Substitutions in a minibinder against a Paenibacillus diguanylate cyclase/phosphodiesterase

The target was a diguanylate cyclase/phosphodiesterase from Paenibacillus.

Target sequence: MENVLVSCLTRLLSKDKQLYEHCLRVGNMAKRIAPYLDFNDQQTRKFVIGCCIHDVGKMLLPDDILNKSAPLNEEEWKVMRLHPLLGTQLILREGMLDQDIVDIVRFHHERWDGQGYPFGISGDKIPPMARMCSIMDAFDSMISDRPYRRGMSIQEAKEELWRHIGTQFDLLYVERFLHLPEDLSSALGQ

Starting binder: MSKKKRLKQYIEPLLIVLEYYLEYFGFDKNNPSFDGYYSEEYKQFEKVFIEAMRYLVKKILKILKE

Computed backbone of the complex, before any changes:
Amino acid sequence: MENVLVSCLTRLLSKDKQLYEHCLRVGNMAKRIAPYLDFNDQQTRKFVIGCCIHDVGKMLLPDDILNKSAPLNEEEWKVMRLHPLLGTQLILREGMLDQDIVDIVRFHHERWDGQGYPFGISGDKIPPMARMCSIMDAFDSMISDRPYRRGMSIQEAKEELWRHIGTQFDLLYVERFLHLPEDLSSALGQ
Amino acid sequence: MSKKKRLKQYIEPLLIVLEYYLEYFGFDKNNPSFDGYYSEEYKQFEKVFIEAMRYLVKKILKILKE
């Protein structure tokens, strides 16, 4: 478990520093939020590891897609949507045996309404840790600066999460995220 | 970047995704465990998976013609 984590993080850092830092921020977010999800120590460890490596499959994408400085076009998005599957296969080949961790990587782009990818599963079929990972992944993406756009404020990002309850996101986990203590919420943006 | 390195960047994700397809579906669509759980996901998988593979193959063929 730790050997696969270290290998994935080392490869992320060497391949794409911004992707590595994104993954670490989502993993750190997972560590801070886990007590408020009623996860025990083992569940917290799995959740944090899965979130740290959720995007590892992006390292198997062609560089002209991964490193593109402009928004992807529709054909490029078709390839980008493979990264949960590519990441799943990569960590399995590296010897990841923990199904909860694998399921975070596999399903973190599934949507509550079933319009996600790669499989289009919906609702309670999506593992809980993947549902929470998708929220934190989206939150980090909304507040982070990109070369082509400035991130939104924390308050704007929280409002965006709220607007997508029942479509993109599970109500239960958005409510848990939005009701974090205010001092913890402000630290997530750092 | 060399032609070989550029080809590898497209071939590797293509082969990984194809290998998953062969393992996951087993070529036996009459398998009861396949039918009950994954029949709708096969349709969604085609939407995401096959179109991505077409792009990857197109890129590979373009590089081979250089």

All structures and binding changes described here were computed, not measured.

The first variant was Q9I/E41F. Gln9, in binder helix 1, touched target Pro62 and hydrogen-bonded to Asp63, while loop residue Glu41 lay against target Phe119 and Ile121. Predicted affinity fell relative to the starting baseline. Ile9 retained only Pro62, and Phe41 only Phe119. Isoleucine's side chain cannot form hydrogen bonds, which probably contributed.

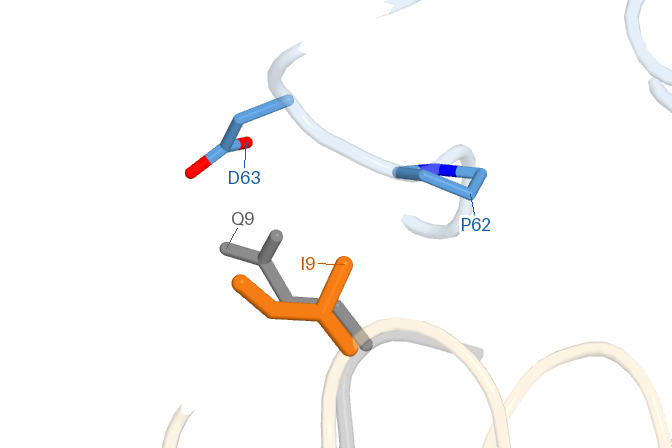
Q9I beside target Pro62 and Asp63, with the old side chain gray, the new one orange and target residues blue. Here and below, any dashes link polar atoms that lie close in one sampled model; the text counts only contacts that most of the models share.

E12F/P13W altered helix 1, where Glu12 grazed target Leu60 and Pro13 rested on target Leu86. The pair was predicted to be strongly deleterious. No reliable binding geometry emerged, so crowding by the two aromatic rings was only a possible explanation.

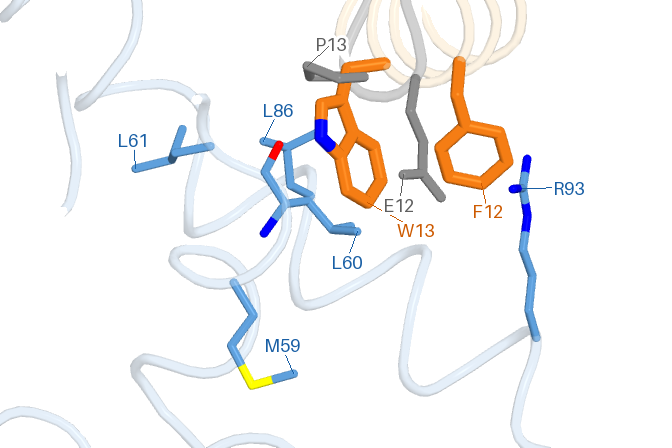
P13W and E12F overlaid on the baseline pose, near target Leu60 and Leu86.

P13M/E51Y replaced the same proline and Glu51, a helix 2 residue salt-bridged to target Lys78. Predicted affinity fell sharply. Met13 traded target Leu86 for Leu61, Pro62 and Val79, and Tyr51 touched Lys78 without pairing charges. Either disturbed packing or the missing bridge could have been responsible.

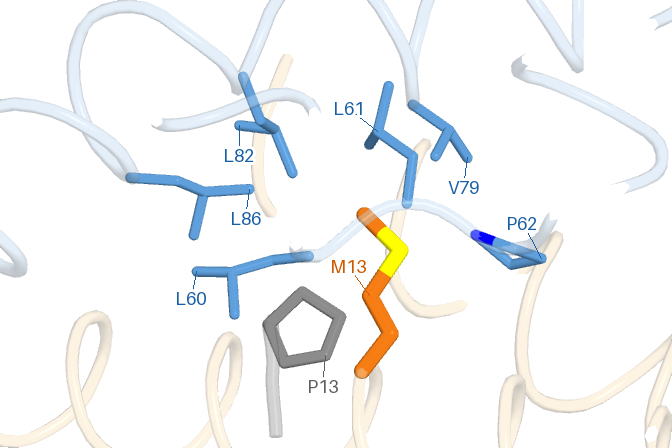
P13M among target Leu61, Pro62, Val79 and Leu86.

E12V/I16L changed Glu12, near target Leu60, and helix 1 residue Ile16, which contacted target Leu86 and Gln89. The variant was predicted to be neutral. Val12 remained peripheral, and Leu16 kept Leu86 while exchanging Gln89 for target Arg93, suggesting some latitude in aliphatic shape.

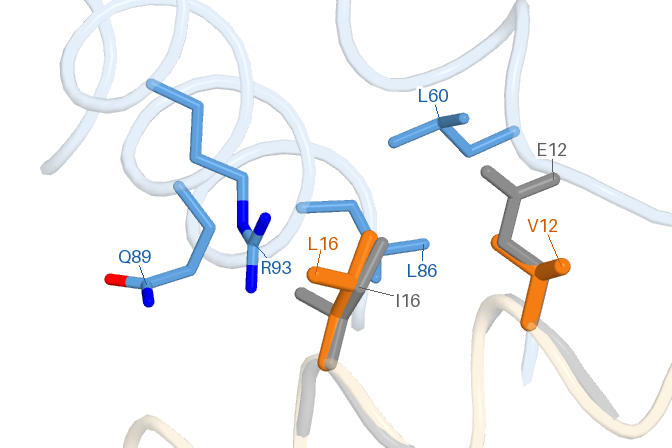
I16L and E12V with target Leu60, Leu86, Gln89 and Arg93.

Next came Y10K/V48E. In helix 1, Tyr10 touched target Pro62 and hydrogen-bonded to Asp64; in helix 2, Val48 skimmed a target patch including Arg81, Tyr117 and Pro118. A large fall in predicted affinity followed. Neither new residue held a stable contact, the binder shifted, and its Gln9 lost both hydrogen bonds to target Asp63. Charges may have suited these partly nonpolar sites poorly.

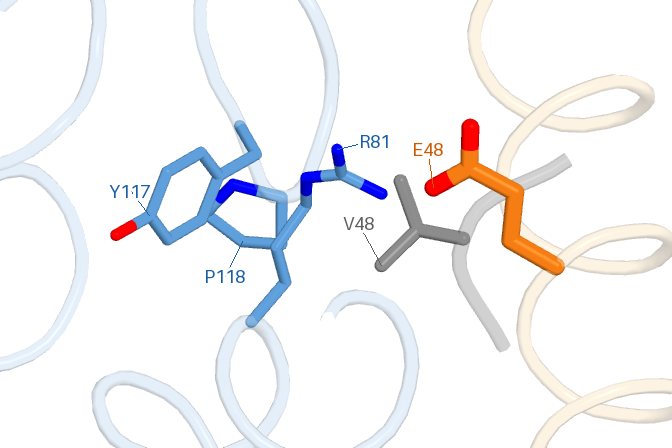
V48E near target Arg81, Tyr117 and Pro118.

Y20I/A52V involved Tyr20 of helix 1, against target Leu85, Gln89 and Phe119, and Ala52 of helix 2, against target Lys78, Val79 and Leu82. It was predicted to be deleterious. Ile20 gained target Leu86 but lost Phe119, while Val52 kept the same partners. The missing ring or the extra bulk at position 52 might have impaired the fit.

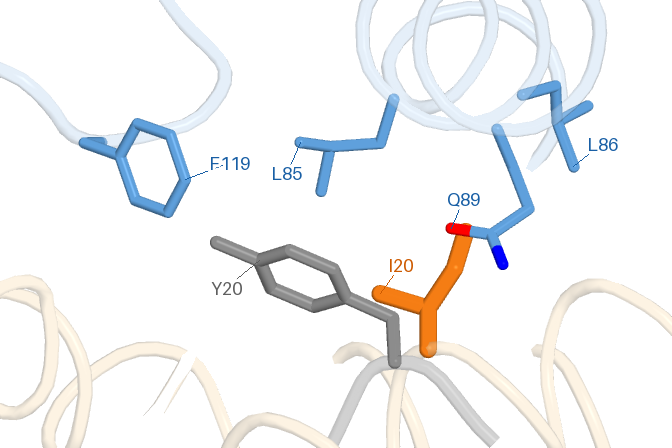
Y20I with target Leu85, Leu86, Gln89 and Phe119.

I16V/E41T shortened Ile16, on target Leu86 and Gln89, and Glu41, on target Phe119 and Ile121. Predicted affinity was essentially unchanged. Val16 preserved both contacts and Thr41 kept Phe119, so the longer side chains appeared dispensable.

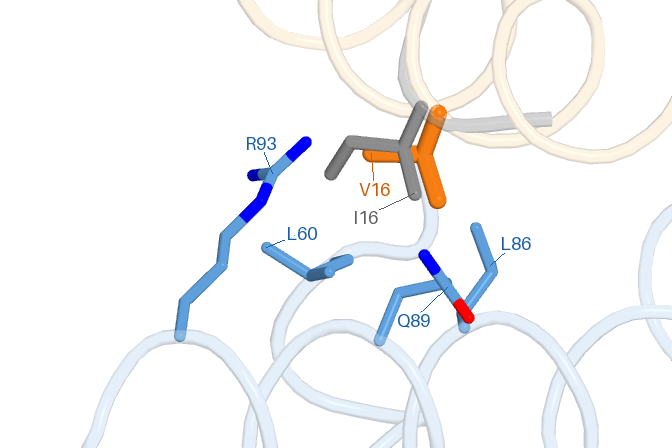
I16V with target Leu60, Leu86, Gln89 and Arg93.

Y20F/A52G removed the hydroxyl of Tyr20, beside target Leu85, Gln89 and Phe119, and the methyl of Ala52, facing target Lys78, Val79 and Leu82. Predicted affinity rose, and this variant became the baseline. Phe20 retained all three partners, whereas Gly52 only brushed its neighbors. Binder Ile16 gained target Leu60 and Arg93, and binder Glu41 formed a salt bridge with target Lys125. Less bulk may have let the helices settle better, though neither substitution was tested alone.

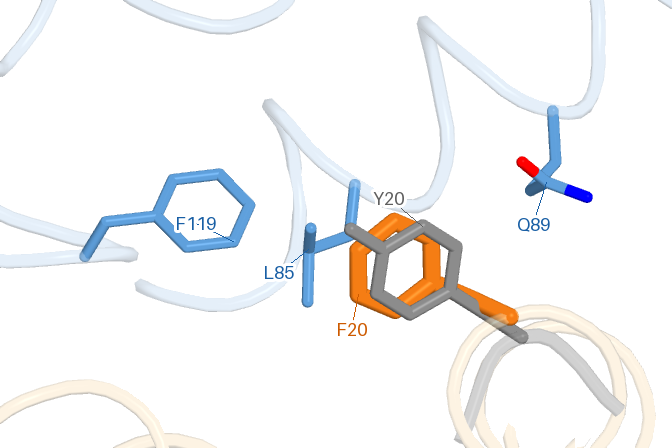
Y20F against target Leu85, Gln89 and Phe119.

E12K/F20Y reversed the charge of Glu12, at the edge of target Leu60, and restored the hydroxyl to the ring contacting target Leu85, Gln89 and Phe119. The predicted effect was neutral. Lys12 packed against Leu60, and Tyr20 added target Thr88 and a hydrogen bond to Arg106, without net benefit. This hinted that Gly52 had mattered more than Phe20 in the preceding gain.

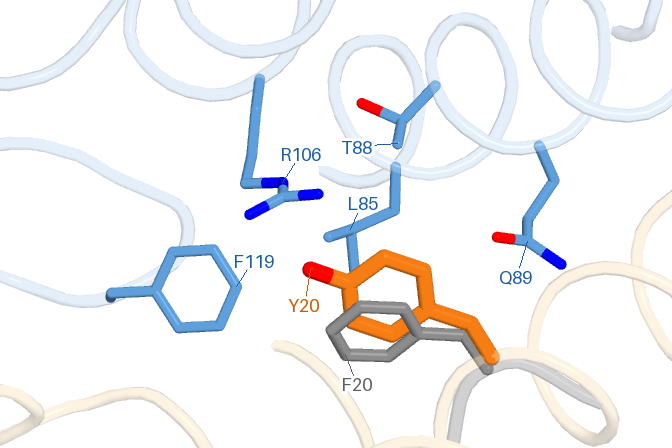
F20Y with target Leu85, Thr88, Gln89, Arg106 and Phe119.

K43V/F49Y changed two helix 2 residues in marginal contact, Lys43 with target Phe119 and Phe49 with target Leu82. Predicted affinity fell. Val43 made no lasting contact, Tyr49 stayed marginal, and binder Phe20 lost Phe119. The contacts at the substituted positions did little to explain the result.

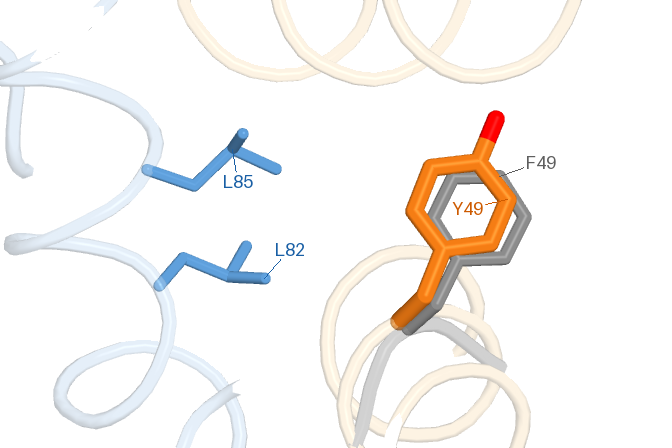
F49Y near target Leu82 and Leu85.

In P13T/K59I, the outgoing Pro13 sat on target Leu86, and Lys59 of helix 2 just reached target Asp64. The substitutions were predicted to be deleterious. Thr13 hydrogen-bonded to the backbone of target Leu60 and touched Pro62, but left Leu86. Ile59 disengaged, and binder Tyr10 lost its bond to Asp64. The new hydrogen bond apparently did not offset these losses.

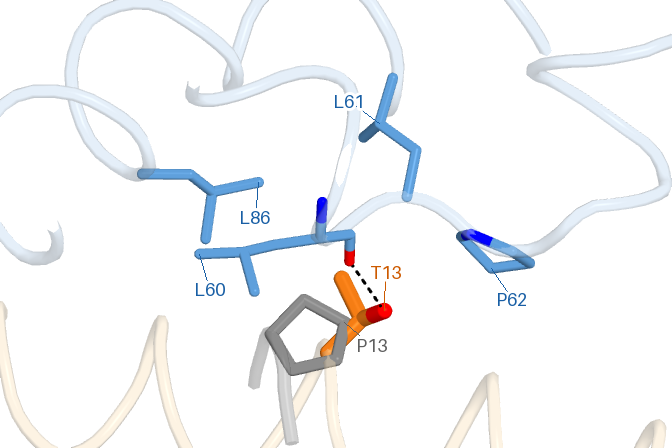
P13T among target Leu60, Leu61, Pro62 and Leu86.

F20Q/Y42D removed two rings: Phe20, on target Leu85, Gln89 and Phe119, and loop residue Tyr42, on target Phe119 and Ile121. Predicted affinity held roughly level. Asp42 had no persistent partner, but Gln20 touched Leu85 and hydrogen-bonded to its backbone, perhaps compensating for the lost aromatic packing.

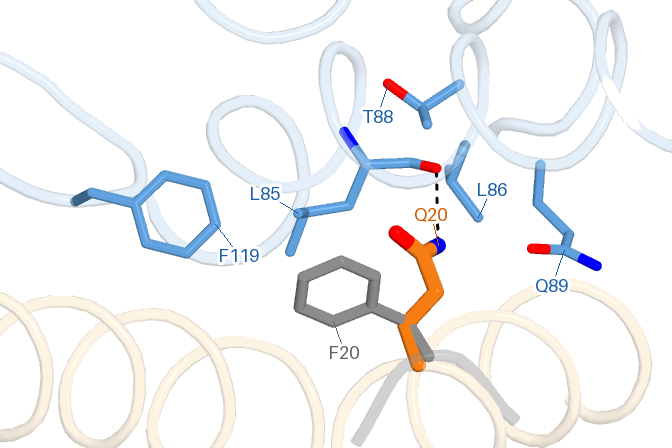
F20Q with target Leu85, Gln89 and Phe119.

I16E/E51Y replaced Ile16, by then surrounded by target Leu60, Leu86, Gln89 and Arg93, and Glu51, which leaned on target Lys78. Predicted affinity fell steeply. Glu16 made only a salt bridge to Arg93, while Tyr51 still touched Lys78. Lost hydrophobic packing at position 16 was a plausible cause, although both variants containing E51Y fared badly.

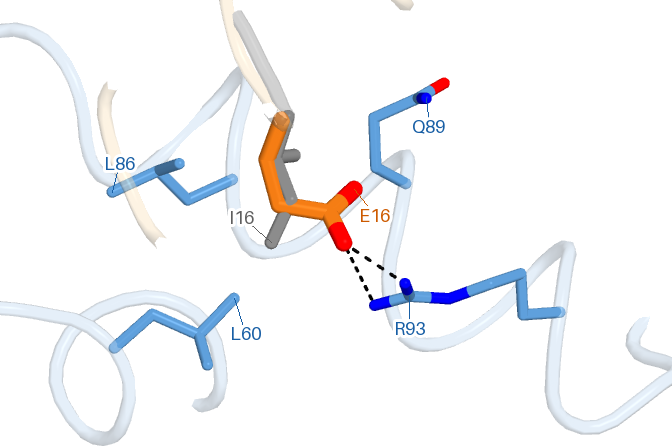
I16E with target Leu60, Leu86, Gln89 and Arg93.

Q9R/P13Y enlarged Gln9, the hydrogen-bond partner of target Asp63, and Pro13, over target Leu86. This was predicted to be highly deleterious. The binder could not be placed with confidence. Every variant replacing Pro13 had lost ground, suggesting a need for its compact ring, though each carried a second substitution.

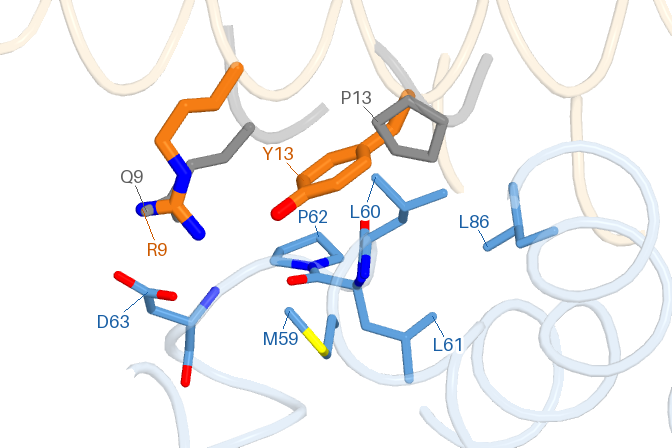
P13Y and Q9R overlaid on the baseline pose, near target Pro62, Asp63 and Leu86.

I16V/V17A trimmed helix 1 at Ile16, against target Leu60, Leu86, Gln89 and Arg93, and at Val17, against target Leu82 and Leu86. The pair was predicted to be beneficial and was carried into the baseline. Val16 gave up only Arg93, and Ala17 lightly touched target Leu85 and Leu86. Binder Glu12 and Pro13 gained packing with Leu60, and binder Glu19 with Gln89, consistent with a closer-seated helix. The earlier neutral variant containing I16V pointed toward Ala17, without isolating it.

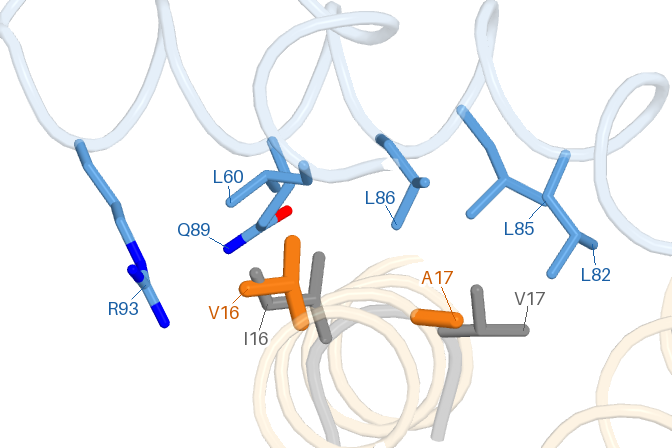
I16V and V17A with target Leu60, Leu82, Leu85 and Leu86.

Q44N/F45A shortened two helix 2 residues. Gln44 touched target Gly120 and hydrogen-bonded to the Gly116 backbone, and Phe45 lay against target Leu85, Pro118 and Phe119. Predicted affinity fell. Asn44 and Ala45 both touched Phe119 and bonded to the target backbone at Phe119 and Pro118, respectively, while binder Phe20 lost Phe119. These bonds probably could not replace the packing of the Phe45 ring.

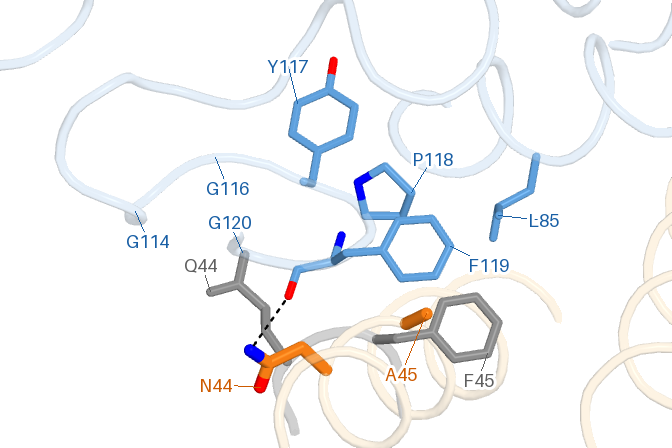
Q44N and F45A beside target Leu85, Gly116, Pro118, Phe119 and Gly120.

The best design carried I16V/V17A/Y20F/A52G, with a confidently modelled interface and predicted affinity far above that of the starting binder.

Final binder: MSKKKRLKQYIEPLLVALEFYLEYFGFDKNNPSFDGYYSEEYKQFEKVFIEGMRYLVKKILKILKE

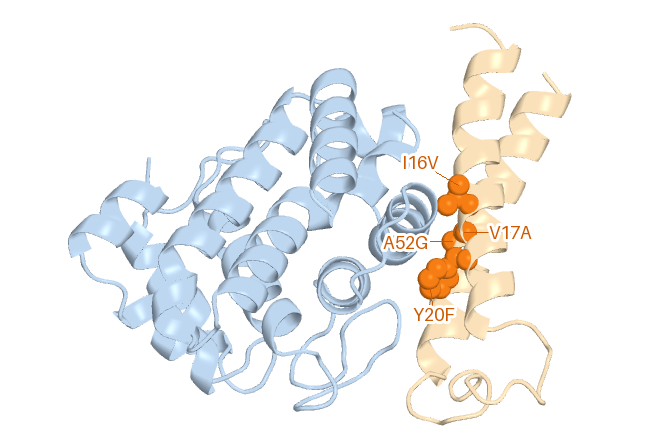
The final complex, with the target pale blue, the binder pale orange and substituted side chains as orange spheres.

Against this target, the predictions favored compact binder residues facing the hydrophobic surface of Leu60, Val79, Leu82, Leu85 and Leu86: proline at 13, an aliphatic residue at 16, alanine at 17 and glycine at 52. They also favored keeping aromatic Phe45 against target Pro118 and Phe119, with nonpolar Val48 and Phe49 nearby. Around this core, binder Gln9 and Tyr10 supplied hydrogen bonds to target Asp63 and Asp64, binder Glu19 paired with target Arg93, and binder Glu51 met target Lys78. Position 20 accepted phenylalanine, tyrosine or glutamine. With the caveat that all substitutions came in pairs, the predictions argued against bulk at 13, charge at 10, 16 or 48, tyrosine at 51, and sacrificing the Gln9 hydrogen bonds or the Phe45 ring.